Scientist: A glutamate on a helix of this archaeal acyl-CoA thioesterase meets both an aromatic ring and a lysine from our nanobody.

The target is: MTFTSSRRVDFPMVDMAKIVYYPRFWDLAHRFYEESWEYSCGRHYNEILTEDGIGFPLVHSEAQFHHPLSYGDTVKCKISVTNIGSSSITWEYEFRNQEDTVCWTSKQVTVCVRMKDIKSKIPVPEWMREGLSKLMDE

The starting binder is: QWQLVESGGGLVQAGGSLRLSCTASGFTIRTKFAGWYRQTAGNEREWVAFINPSGGTGYADSVKGRFTISRDNAKNTVYLQMNSLKPEDTAVYYCAAKPKYSKSPSWGQGTPVTVSS

How should I read the comparisons?

Colleague: Structures and outcomes alike are computed, with nothing measured in an experiment. Each trial edits the best design so far, which is the reference. Numbering runs sequentially along each chain, without an antibody scheme.

Scientist: Binder K98, in CDR3, lies against that glutamate, target E130, and forms a salt bridge with it. Does K98→F compromise recognition?

Colleague: Yes, predicted recognition suffers badly, and no reliable pose emerges. The likely cause is that phenylalanine has no charge to pair with the glutamate.

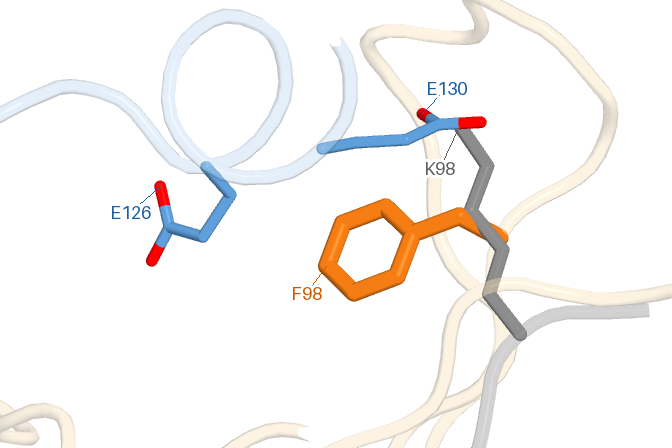
K98→F is shown with the old side chain in gray, the new one in orange, and target E126 and E130 in blue. Dashes in these pictures mark polar contacts in a single prediction; the description keeps to bonds found in a majority of the models.

Scientist: What does K98→H, at the same salt bridge, do to binding?

Colleague: It greatly weakens predicted binding and leaves the placement uncertain. Histidine is shorter and mostly neutral, so it probably cannot stand in for lysine.

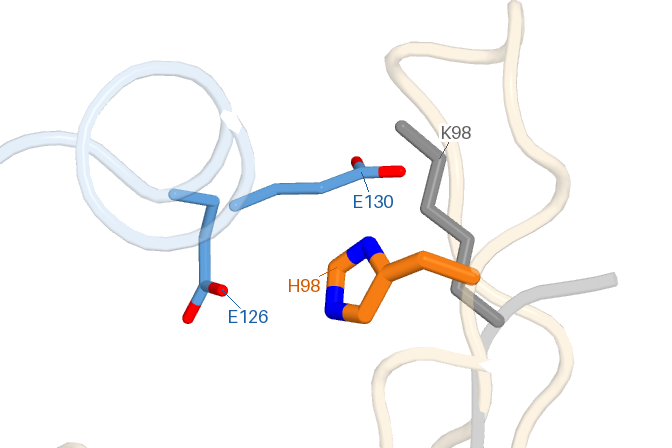
K98→H is shown with target E126 and E130.

Scientist: Binder T57, in CDR2, only grazes target M136. Does T57→S strengthen binding?

Colleague: No, modelled binding gets much weaker, with no dependable pose. So slight a contact does not explain the loss, though threonine's branch may support the local backbone.

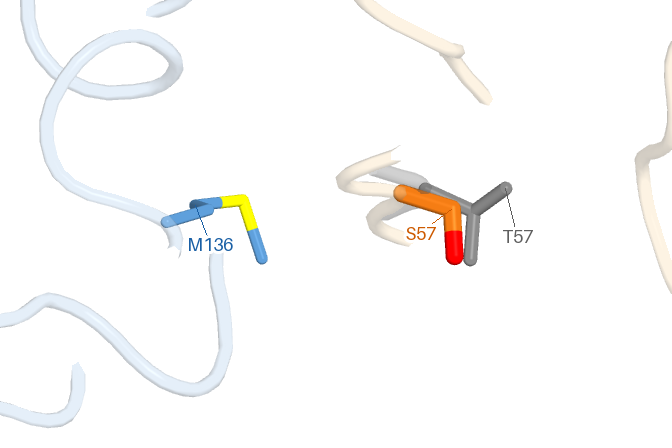
T57→S is shown with target M136.

Scientist: Binder F33, in CDR1, rests against target R129 and E130. Is F33→S favourable or unfavourable?

Colleague: Strongly unfavourable in the prediction, which finds no convincing complex. Serine is presumably too small to replace the ring's packing against the helix.

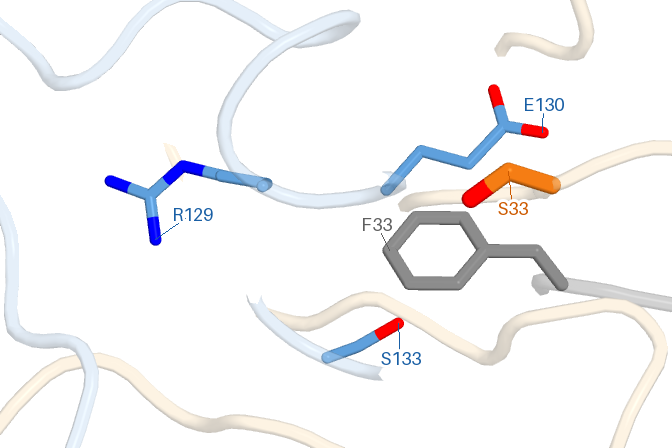
F33→S is shown with target R129, E130 and S133.

Scientist: Does F33→Y, which adds a hydroxyl to that ring, compromise recognition?

Colleague: No, predicted recognition improves, and this becomes the reference. Y33 keeps the contact with target E130 but loses R129, and a backbone hydrogen bond between binder Y59 and target I84 also disappears. The contacts therefore don't explain the gain, although a hydroxyl may suit these polar surroundings.

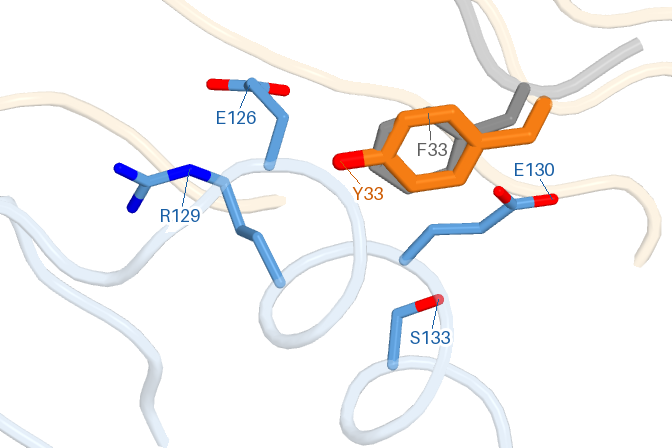
F33→Y is shown with target E126, R129, E130 and S133.

Scientist: Binder F50, in CDR2, nestles among target I84, R129, S133 and M136. What does F50→M do to binding?

Colleague: It sharply weakens computed binding, and the pose becomes unreliable. Methionine is hydrophobic too, but its flexible chain probably cannot fill the space as a flat ring does.

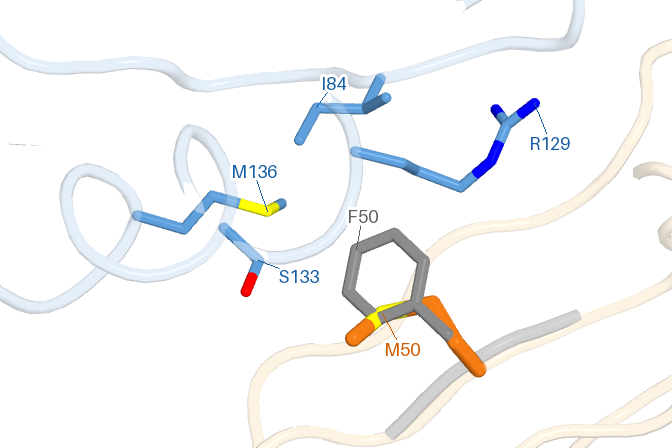
F50→M is laid onto the reference pose, with target I84, R129, S133 and M136.

Scientist: Back at the binder threonine that brushes target M136, does T57→Y strengthen binding?

Colleague: No, binding is predicted to be far weaker, with no clear placement. Since a smaller and a larger residue both lose, threonine's shape may matter to the binder itself.

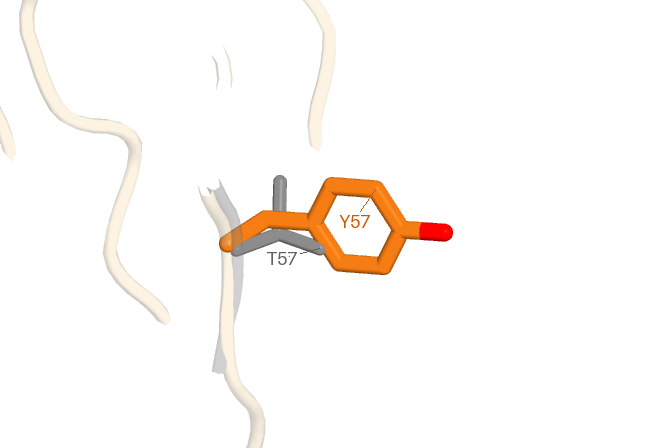
T57→Y is laid onto the reference pose, with no target residue close enough to draw.

Scientist: Binder N52, in CDR2, touches target S133 and hydrogen bonds to its backbone. Is N52→S favourable or unfavourable?

Colleague: Very unfavourable as modelled, and no trustworthy pose remains. Serine can form hydrogen bonds, but may be too short to reach that backbone.

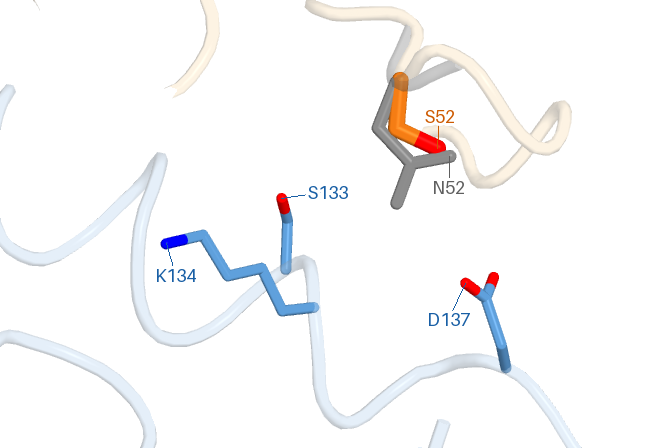
N52→S is laid onto the reference pose, with target S133, K134 and D137.

Scientist: Binder Y33 leans on target E130. Does Y33→R compromise recognition?

Colleague: Yes, predicted recognition falls steeply, leaving the arrangement in doubt. A positive charge looks attractive beside a glutamate, but ring packing seems to matter more, and nearby target R129 could repel an arginine.

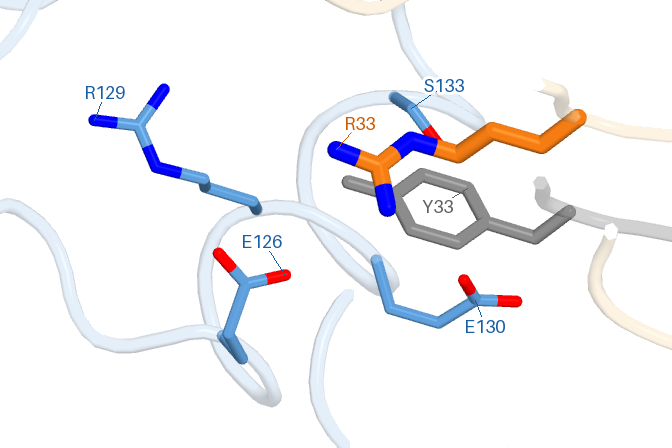
Y33→R is shown with target E126, R129, E130 and S133.

Scientist: What does N52→D do to binding, given the asparagine's bond to the backbone of target S133?

Colleague: Expected binding drops a long way, without a credible pose. Aspartate has nearly the same shape, but adds a negative charge and lacks the amide's hydrogen bond donor, which the backbone contact probably needs.

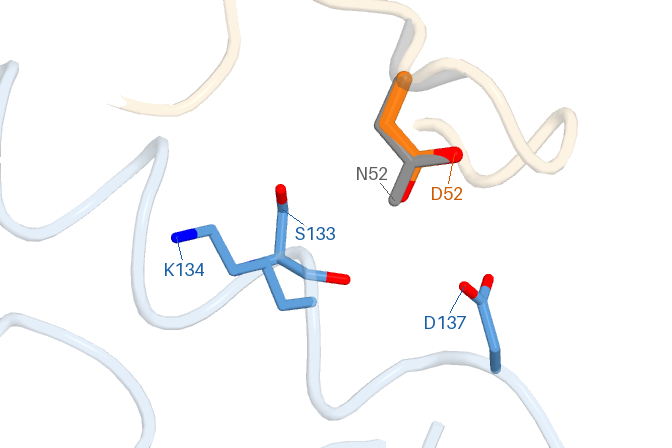
N52→D is laid onto the reference pose, with target S133, K134 and D137.

Scientist: Does F50→D, replacing the ring among target I84, R129, S133 and M136, strengthen binding?

Colleague: No, computed binding gets far weaker, and the binder cannot be placed reliably. The edit probably both removes packing and pushes a charge against nonpolar side chains, a cost that R129 seems unable to offset.

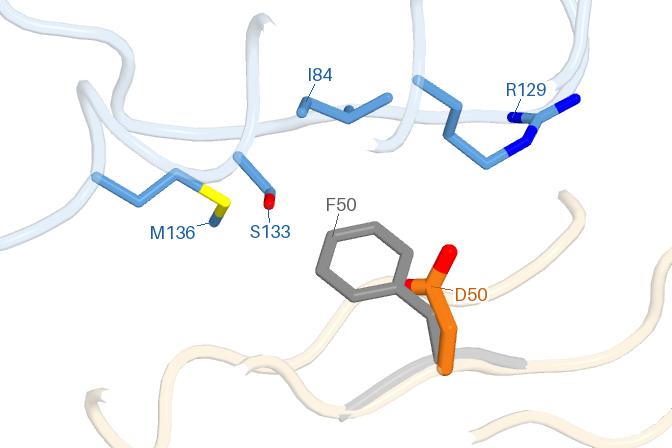
F50→D is laid onto the reference pose, with target I84, R129, S133 and M136.

Scientist: K98→G removes the side chain that pairs with target E130. Is that favourable or unfavourable?

Colleague: The prediction is heavily unfavourable, with no well-defined complex. Glycine adds no bulk, so the missing salt bridge is a likelier common explanation than crowding for the losses at this position.

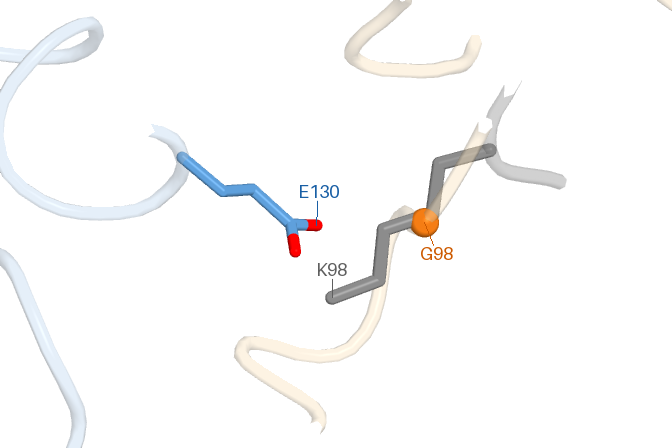
K98→G is shown with target E130.

Scientist: Binder S54, in CDR2, makes no lasting contact with the target. Does S54→G compromise recognition?

Colleague: No, modelled recognition improves, so G54 joins Y33 in the reference. The glycine makes no consistent contact either, but binder D61 gains a hydrogen bond to the backbone of target S86. Glycine may let the loop turn more comfortably and so adjust how the binder sits.

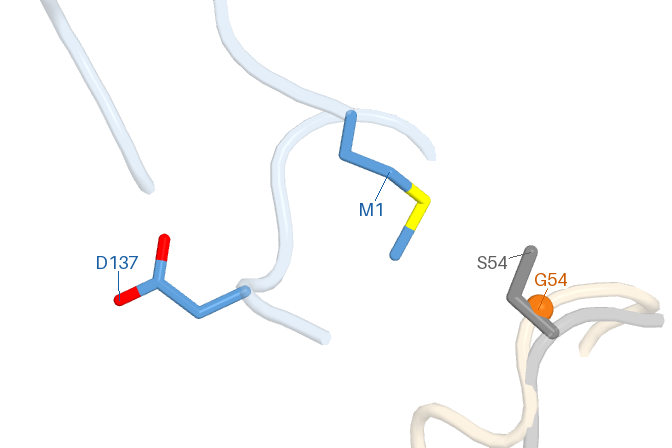
S54→G is shown with target M1 and D137.

Scientist: Binder Y101, in CDR3, also lacks a regular partner on the target. What does Y101→S do to binding?

Colleague: It strengthens predicted binding, and S101 is carried into the reference. The serine forms no stable target contact, so the interface offers no direct explanation. An effect on the loop's conformation is possible.

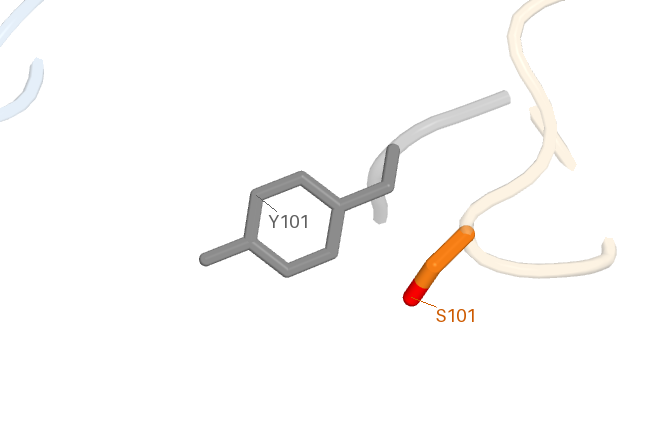
Y101→S is shown with no target residue close enough to draw.

Scientist: Binder I29, in CDR1, has no persistent target contact. Does I29→F strengthen binding?

Colleague: No, predicted binding gets weaker, though less drastically than with the earlier losses. F29 does not engage the target consistently either. Perhaps the larger ring disturbs packing within CDR1.

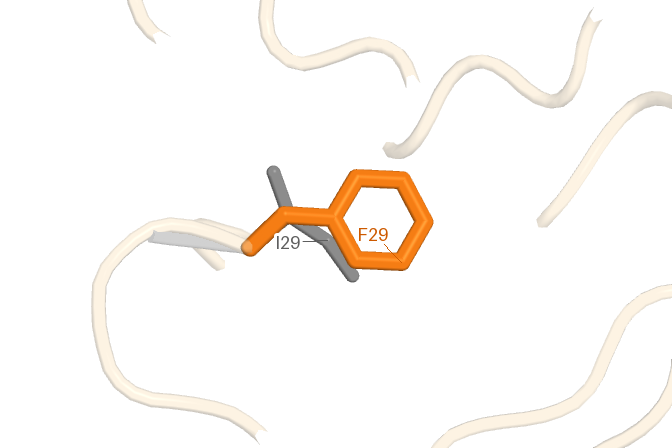
I29→F is shown with no target residue near enough to include.

Scientist: Returning to the asparagine bonded to the backbone of target S133, is N52→R favourable or unfavourable?

Colleague: Markedly unfavourable as computed, with no secure pose. Arginine can donate hydrogen bonds but is probably too long here. Together with serine and aspartate, it suggests a need for a neutral donor with asparagine's reach.

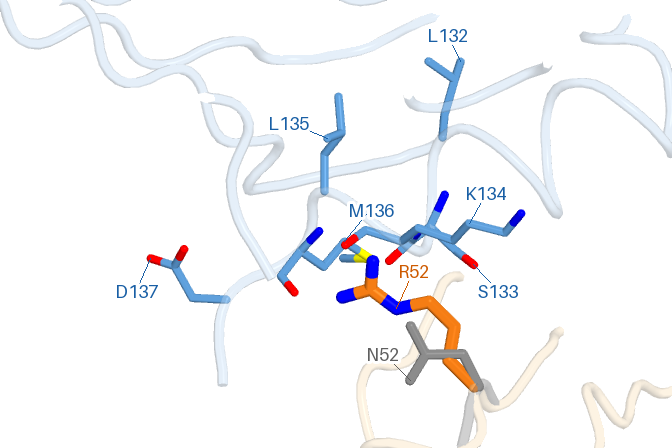
N52→R is laid onto the reference pose, with target L132 through D137.

Scientist: Does Y33→W, enlarging the ring against target E130, compromise recognition?

Colleague: Yes, predicted recognition is severely compromised, and the docking is uncertain. Being aromatic is apparently not enough, as the double ring may be too bulky beside the helix.

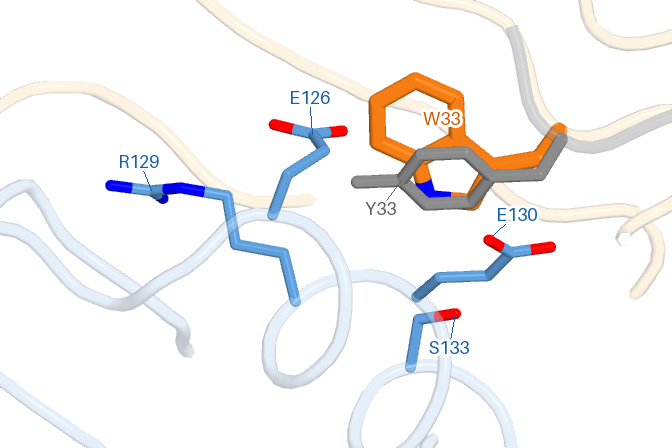
Y33→W is shown with target E126, R129, E130 and S133.

Scientist: Which design ranks best overall?

Colleague: The one carrying F33→Y/S54→G/Y101→S. It ranks far above the start, and its interface is predicted with moderate confidence.

Its sequence is: QWQLVESGGGLVQAGGSLRLSCTASGFTIRTKYAGWYRQTAGNEREWVAFINPGGGTGYADSVKGRFTISRDNAKNTVYLQMNSLKPEDTAVYYCAAKPKSSKSPSWGQGTPVTVSS

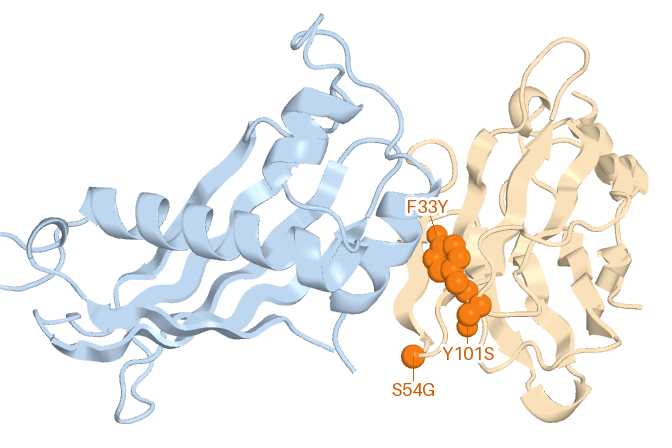
The whole final complex shows the target in pale blue and the binder in pale orange, with side chains that differ from the start as orange spheres.

Scientist: So what does this target want from a binder?

Colleague: The predictions favour two binder residues at target E130: a lysine at 98 for the salt bridge, and a single aromatic ring at 33, preferably tyrosine. They also favour phenylalanine at 50 against target I84, R129, S133 and M136, and asparagine at 52 for the backbone of target S133.

The binder's framework contributes modelled contacts that no trial tests. Y37 hydrogen bonds to target E126, W47 lies across target G85, S86 and R129, and D61 and K64 hydrogen bond to target S86 and N83, respectively.

Away from the main contacts, the predictions prefer G54 and S101 in the binder, with T57 and I29 retained. They argue against removing the charge at 98, placing a tiny, charged or oversized residue at 33, trading the ring at 50 for a flexible or acidic chain, and altering length or charge at 52.